# Reading a minibinder interface on a DUF3305 protein

The starting design was a helical minibinder of 68 residues, set against a largely helical face of a DUF3305 domain-containing protein from Pseudomonadota.

Target sequence: MSQPEPALPADAAPSLTVWYGRIPVDGNRWIDHRWEIVGLELDAAAPQTSADGQRVPRASPPLQLHGDEAEGYLLNLTASEPSLFVLVRTAEDDGNPAEAGPPRIAAISASFHEAARWIDGGETVERLPLPATWAEAIEAYARSRLKPPEEKRPKRRYAEAGDKHERPGH

Starting design: PRSILMDFLRNYTRYGAEAAAEYLFSEFPSADEAEAFVEEKAEKMRRGGLSNFAEIAAEVLEKIRERR

Predicted structure:
């Protein structure tokens, strides 16, 4: 396991606020709204729920970069829509069912692999556009931590389904 | 801990879709089972909010199907 070293400004990492919007739900007599992420704000001074309750802030843990996730960062950055991946937890997840507010933010990551791991483990992940100024720093970090690709995978050790008798010399 | 999903993604990221498909052939006894794994994970990722996985899945499925 490599020693983590953040590439985003570690000494001045921005505080992160995820903004939720309250969206009306029609045709459901038990629930009259849902929450949708509407934005990300850096260094918000004192974010507060709007007076009409239609916009609600949630603090996010900081974005941390880890060398073990370098490949996940690069896969994300080369995707058609590079993203921040936000692990969300509802009040039911926290043992407070039927709570009215939006989900809390349990984690945030720029790693495609980390997002996939969360979902495979049964979590829900939301996506935000990756700020363009961060993409450059994250890419530089990831490339500084990559190892060269290994020379080969053991193709010659197929259990049965593709051994040499079907693909000689592949 | 290692998992087939994570090793699959590492192969894809390091070596591309063909290598990811070859990895699955080393883990599953048939192309049908390798294809089913990719389809299952793609649906799970879509429902869980990682729709970008679909692009990876499509590339790898093409490679799996080319083997047939």
């Amino acid at each position: 396991m490599s020693q983590p070293e953040p590439a985003l400004p570690a000494d001045a990492a921005p505080s992160l606020t995820v903004w939720y919007g309250r969206i009306p739900v029609d045709g459901n007599r038990w629930i009259d709204h849902r929450w949708e992420i509407v934005g990300l704000e850096l260094d918000a001074a004192a974010p507060q729920t709007s007076a009409d309750g239609q916009r609600v802030p949630r603090a996010s843990p900081p974005l941390q970069l880890h060398g073990d996730e370098a490949e996940g960062y690069l896969l994300n950055l080369t995707a058609s829509e590079p993203s921040l991946f936000v692990l969300v937890r509802t009040a039911e997840d926290d043992g407070n069912p039927a709570e009215a507010g939006p989900p809390r933010i349990a984690a945030i990551s720029a790693s495609f692999h980390e997002a996939a791991r969360w979902i495979d483990g049964g979590e829900t992940v939301e996506r935000l556009p990756l700020p363009a100024t961060w993409a450059e720093a994250i890419e530089a970090y990831a490339r500084s931590r990559l190892k060269p690709p290994e020379e080969k995978r053991p193709k010659r050790r197929y259990a049965e389904a593709g051994d040499k008798h079907e693909r000689p010399g592949h | 801990p290692r998992s087939i999903l994570m090793d699959f993604l590492r192969n894809y990221t390091r070596y591309g879709a063909e290598a990811a498909a070859e990895y699955l052939f080393s883990e599953f006894p048939s192309a049908d089972e390798a294809e089913a794994f990719v389809e299952e994970k793609a649906e799970k990722m879509r429902r869980g909010g990682l729709s970008n996985f679909a692009e990876i899945a499509a590339e790898v499925l093409e490679k799996i199907r080319e083997r047939r």

Binder helix 1 lay along target residues E71, H113 and D120, and helix 3 met the target's I119 and D120. The following binder loop placed L50 in a hydrophobic patch, while helix 4 covered the target's L75 and F112. Throughout, residues numbered above 68 belong to the target, and the others named belong to the binder.

All structures and outcomes here were computational predictions, not measurements. Each variant was built on the running best, and its edits were discarded unless noted.

## Helix 1 and the hydrophobic patch

The first variant combined T13S and E40R. T13 had touched E71 and hydrogen-bonded to H113, whereas E40 had no lasting partner. Predicted binding improved, and this variant became the running best. S13 kept the hydrogen bond, R40 stayed clear of the target, and the binder settled differently. The smaller serine may have allowed a better fit, although neither edit was tested alone.

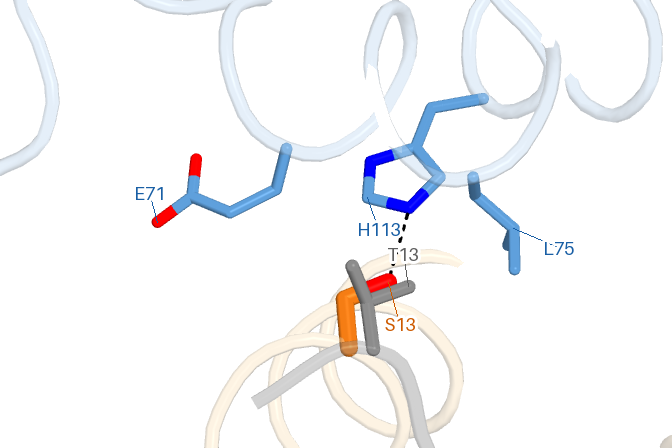
T13S beside target E71, L75 and H113, with the old side chain gray, the new one orange and target residues blue. Each close-up shows one of several predicted models, with close polar atoms joined by dashes; the description keeps to bonds found in a majority of the models.

L9F and F53R changed residues that had rested on H113 and F112, respectively. This binder was predicted to underperform the running best by a wide margin. It could not be placed reliably, so its contacts were unknown. Crowding at position 9, or a charge replacing the ring against F112, could have been responsible.

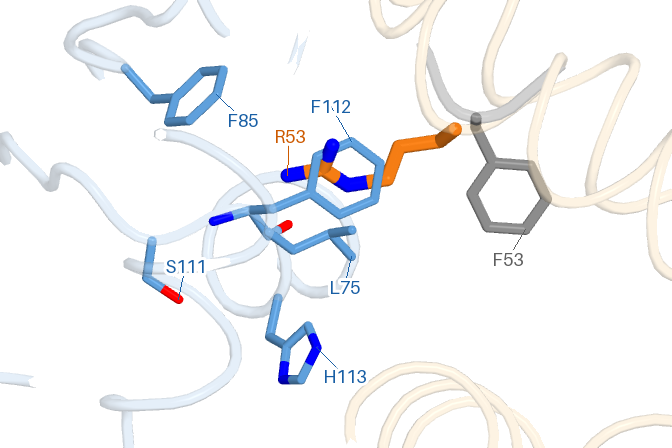
F53R laid onto the earlier pose, near target L75, F85 and F112.

S13A removed the hydroxyl that bonded to H113, and L50I reshaped the leucine lying among F85, F112, A115, A116 and I119. The calculation suggested far poorer binding. A13 only grazed E71, and I50 no longer reached A116. Isoleucine branches nearer the backbone than leucine and may have fitted the patch less well, with the lost hydrogen bond possibly adding to the cost.

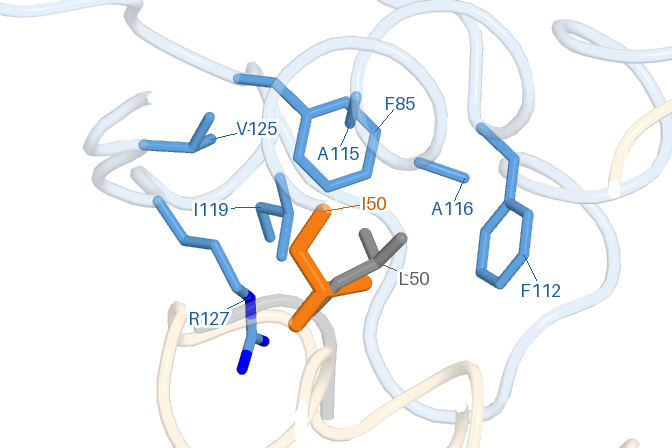
L50I among target F85, F112, A115, A116 and I119.

R10Q and S13R replaced an arginine that had brushed H113 and the serine bonded to it. With both applied, binding was expected to stay about flat. Q10 made only light contact, while R13 formed a salt bridge with E71 and leaned on L74 and L75. These gains may have offset the loss of the H113 bond and, as the binder moved, of L50's contact with I119.

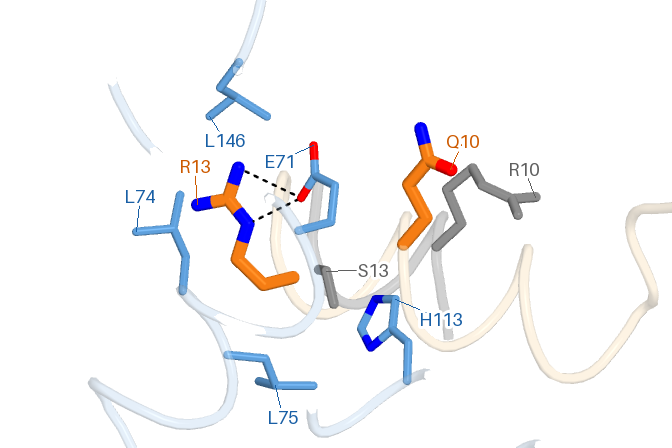
S13R and R10Q near target E71, L74, L75 and H113.

## Helix 3 and the surface around target D120

L5Y and K44S both altered partners of D120: L5 had lain against it, and K44 had held it through a salt bridge and a hydrogen bond to its backbone. The model suggested that the pair greatly hindered recognition. Y5 touched A116 and D120, while S44 scarcely reached I119. A bulky ring may have suited this site poorly despite the added contact, but this variant could not separate that from the loss of the lysine.

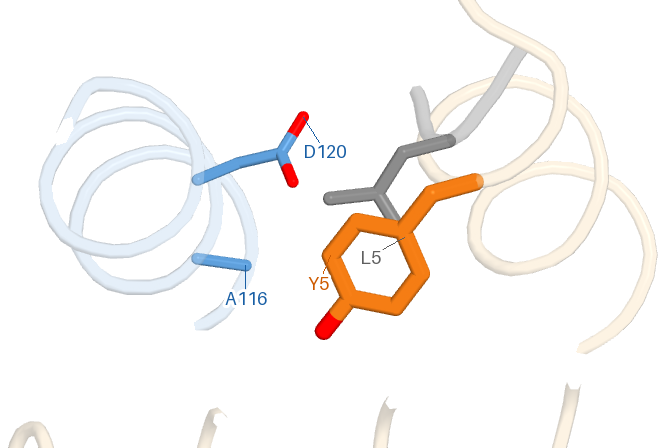
L5Y beside target A116 and D120.

M45I changed the methionine spanning A116, I119 and D120, and L50R changed the leucine in the adjoining hydrophobic patch. In predicted binding, the result was far inferior to the running best. No dependable placement emerged. Burying arginine's charge among nonpolar groups would be costly, a plausible cause alongside any effect of the branched isoleucine.

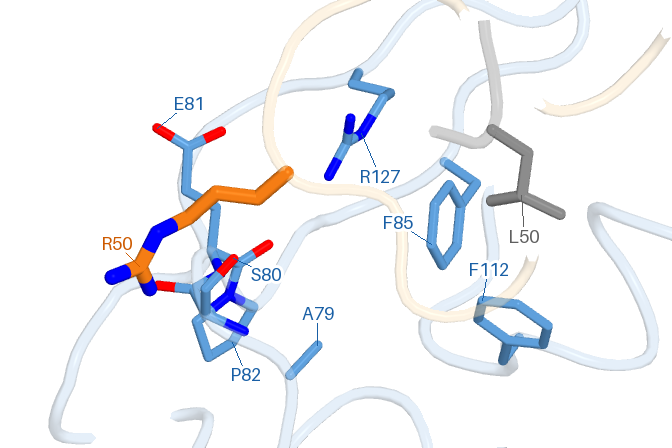
L50R laid onto the earlier pose, near target E81, F85, F112 and R127.

K41N and G48V replaced a lysine salt-bridged to D120 and a glycine that had skimmed I119 and V125. Computed binding fell sharply. N41 lost touch with the target, V48 pressed against I119, and the repositioned binder lost the contact between M45 and D120. Either the missing charge pair or the new bulk at position 48 could have unsettled helix 3.

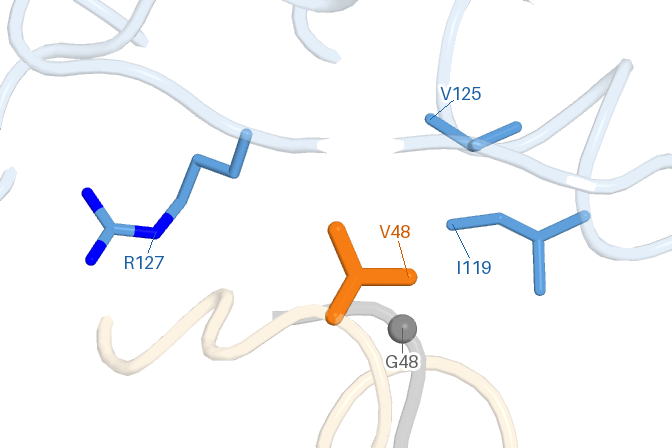
G48V near target I119, V125 and R127.

R10N came with M45L, altering the light contact with H113 and the methionine across A116, I119 and D120. This binder was predicted to underperform the running best. N10 gained a hydrogen bond to H113, and L45 kept A116 and I119 but lost D120. Methionine's longer, unbranched chain probably spanned this surface better.

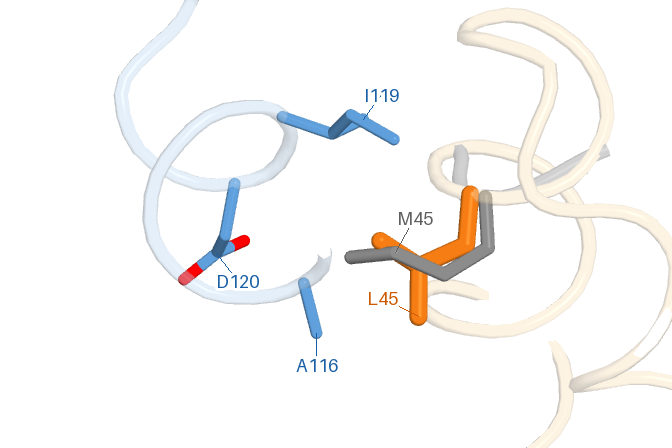
M45L against target A116, I119 and D120.

Y15K replaced a tyrosine that had grazed P149 and E150, and K44L removed one of the salt bridges to D120. The calculation suggested essentially unchanged binding. K15 found no regular partner, L44 still rested on D120, and N52 and E55 gained hydrogen bonds to S80. The charge at position 44 appeared dispensable, though these new bonds may have compensated.

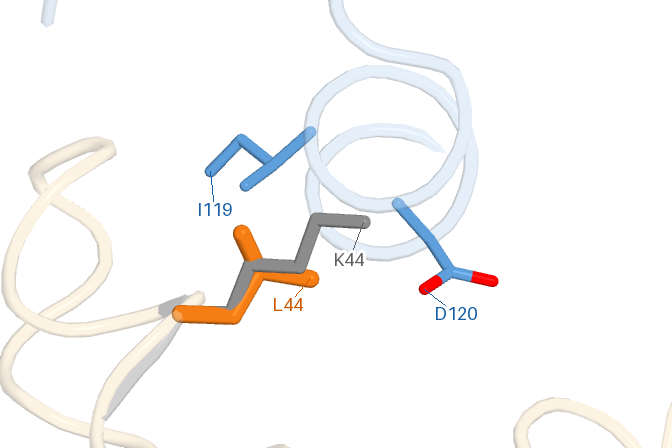
K44L beside target I119 and D120.

R14D reversed the charge paired with E71, while K44R exchanged one basic partner of D120 for another. With these edits, binding was expected to go down. The binder shifted, R44 preserved the salt bridge, and D14 sat close to E71. Repulsion between those two carboxylates, where there had been attraction, was the likeliest explanation.

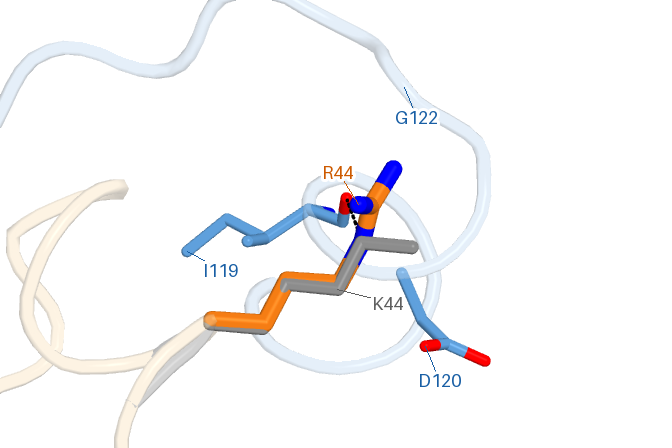
K44R near target I119, D120 and G122.

L5F enlarged the leucine against D120, and M45A shortened the methionine covering A116, I119 and D120. The model indicated much weaker recognition. F5 reached A116 and D120, but A45 retained only a trace of contact with I119, and S13 lost its bond to H113. The ring apparently could not make up for the missing methionine and, like tyrosine earlier, may itself have been too large.

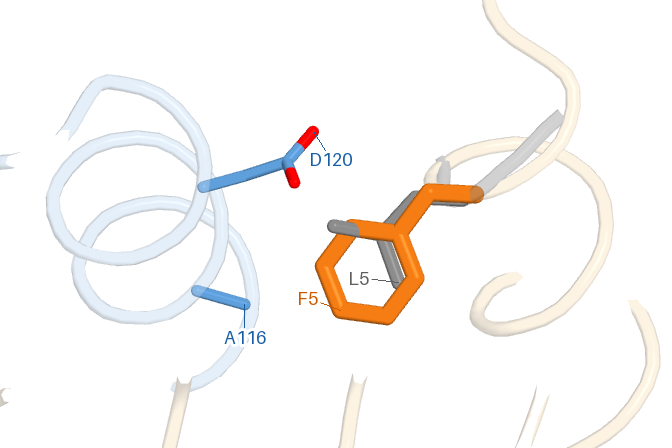
L5F beside target A116 and D120.

## The loop, helix 4 and the outer surface

K44N and N52Y replaced a lysine bridged to D120 and an asparagine that, in the running best, lay against F112. Predicted binding was on par with the running best. In an adjusted pose, Y52 spread over L75, A79 and F112, while N44 only brushed I119 and D120. Broader nonpolar contact may have balanced the lost salt bridge, or neither change mattered much.

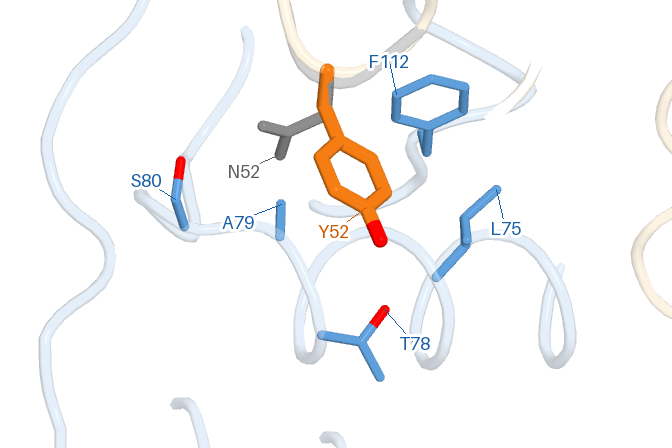
N52Y near target L75, A79, S80 and F112.

M6L and N52L put leucines in place of the methionine on A116 and R117 and the asparagine on F112. Modelled binding was roughly unchanged. The binder moved, with L6 meeting H113 and R117, and L52 meeting L75 and F112. Both positions seemed tolerant, and extra nonpolar contact at position 52 again brought no evident gain.

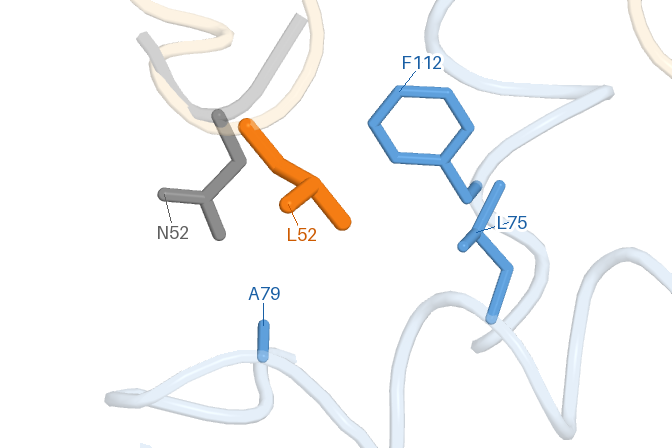
N52L beside target L75, A79 and F112.

L5A trimmed the leucine touching D120, and L50F put a ring where leucine had filled the hydrophobic patch. This binder was predicted to fall far short of the running best. Its position on the target was too uncertain to assign contacts. Phenylalanine may have overfilled the patch, while alanine may have left helix 1 with less support.

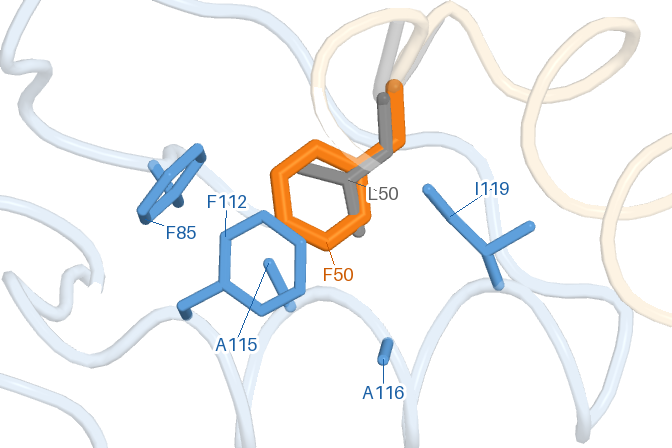
L50F laid onto the earlier pose, among target F85, F112, A115, A116 and I119.

R14H changed the arginine bridged to E71, and L50E made the residue in the hydrophobic patch acidic. The calculation pointed to far poorer binding. H14 hydrogen-bonded to E71 and R10 took over the salt bridge, but E50 held only F112. Since E71 remained engaged, the loss probably arose mainly from placing a carboxylate on a nonpolar surface.

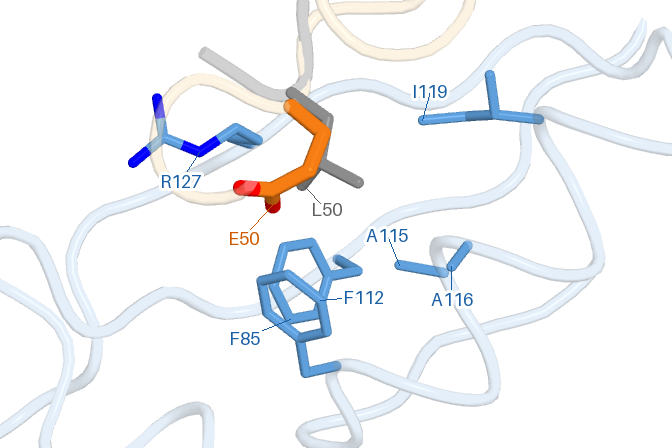
L50E near target F85, F112, I119 and R127.

M6L and L50I were then paired, changing the methionine on A116 and R117 and the leucine in the patch. Binding was expected to drop. In the altered pose, L6 only skimmed H113 and R117, and I50 missed both F85 and A116. M6L had been tolerated alongside N52L, so suspicion fell on isoleucine's shape.

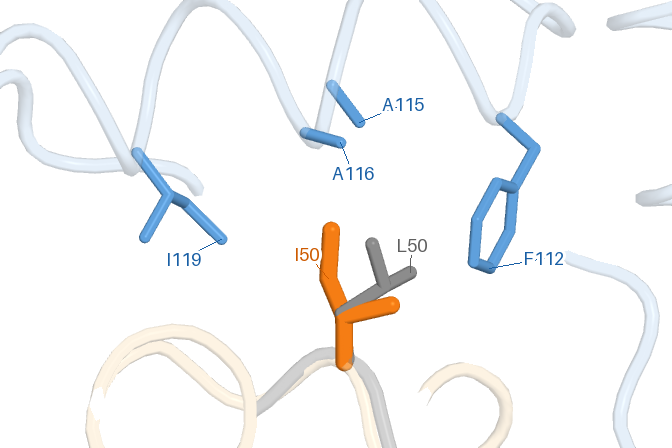
L50I against target F112, A115, A116 and I119.

M6Q and N52E replaced that same methionine on A116 and R117 and the asparagine against F112. The model suggested enhanced recognition, and this variant became the running best. The binder resettled, Q6 kept R117, and L5 reached A116. E52 touched A79 and F112, hydrogen-bonded to S80 and the backbone of E81, and formed a salt bridge with R127. Glutamate's reach and charge plausibly suited this polar rim of the patch, although its effect was not separated from that of M6Q.

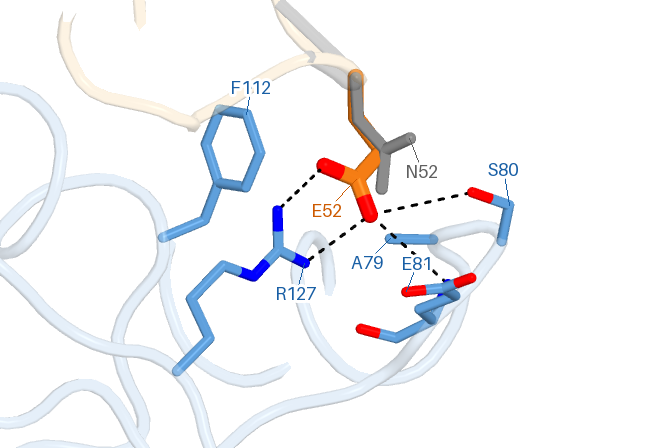
N52E among target A79, S80, E81, F112 and R127.

E22L in helix 2 and A31N in helix 3 changed residues with no persistent target contact. In predicted binding, the variant was level with the running best. Neither new side chain engaged the target, consistent with positions outside the interface. The binder did move, which the contacts did not explain.

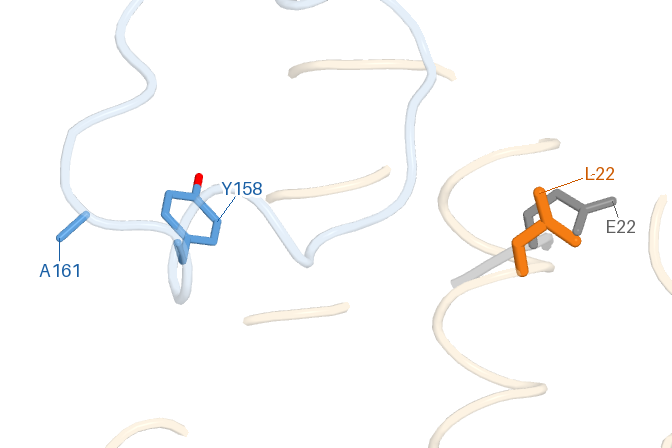
E22L with target Y158 and A161.

## The whole interface

The best design overall carried M6Q, T13S, E40R and N52E. It was predicted to bind far better than the start, and its interface was modelled with confidence.

Final design: PRSILQDFLRNYSRYGAEAAAEYLFSEFPSADEAEAFVERKAEKMRRGGLSEFAEIAAEVLEKIRERR

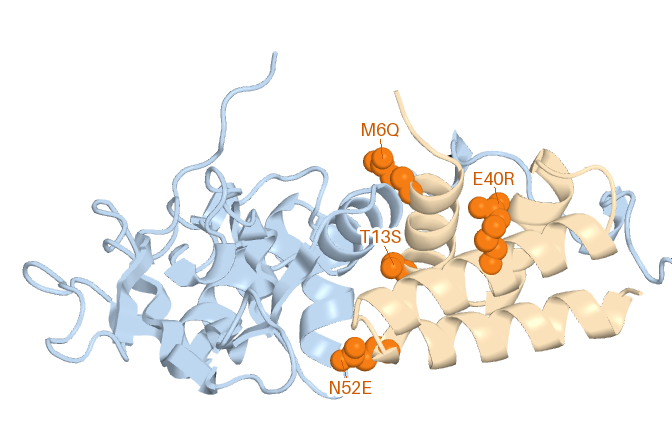
The final complex, with the target pale blue, the binder pale orange and side chains that differ from the start as orange spheres.

The predictions favored a closely fitted hydrophobic center: binder L50 among target F85, F112, A115, A116 and I119, with the flexible M45 beside it. Binder L5, L9, F53 and I56 supplied the surrounding nonpolar contacts.

Around that center, they favored complementary polar groups on the binder: serine at 13 for target H113, a positive charge at 14 for E71, lysine at 41 for D120, and glutamate at 52 for S80, E81 and R127. Binder positions 6, 15 and 44 appeared more forgiving.

The changes to avoid were charge, a ring or different branching at position 50, a shorter side chain at 45, and an acid at 14. Rings at 5 or 9, alanine at 5, valine at 48 and arginine at 53 also appeared only in variants with much poorer predicted binding. Because edits always came in pairs, these preferences remained inferences, best supported for leucine at 50 and methionine at 45.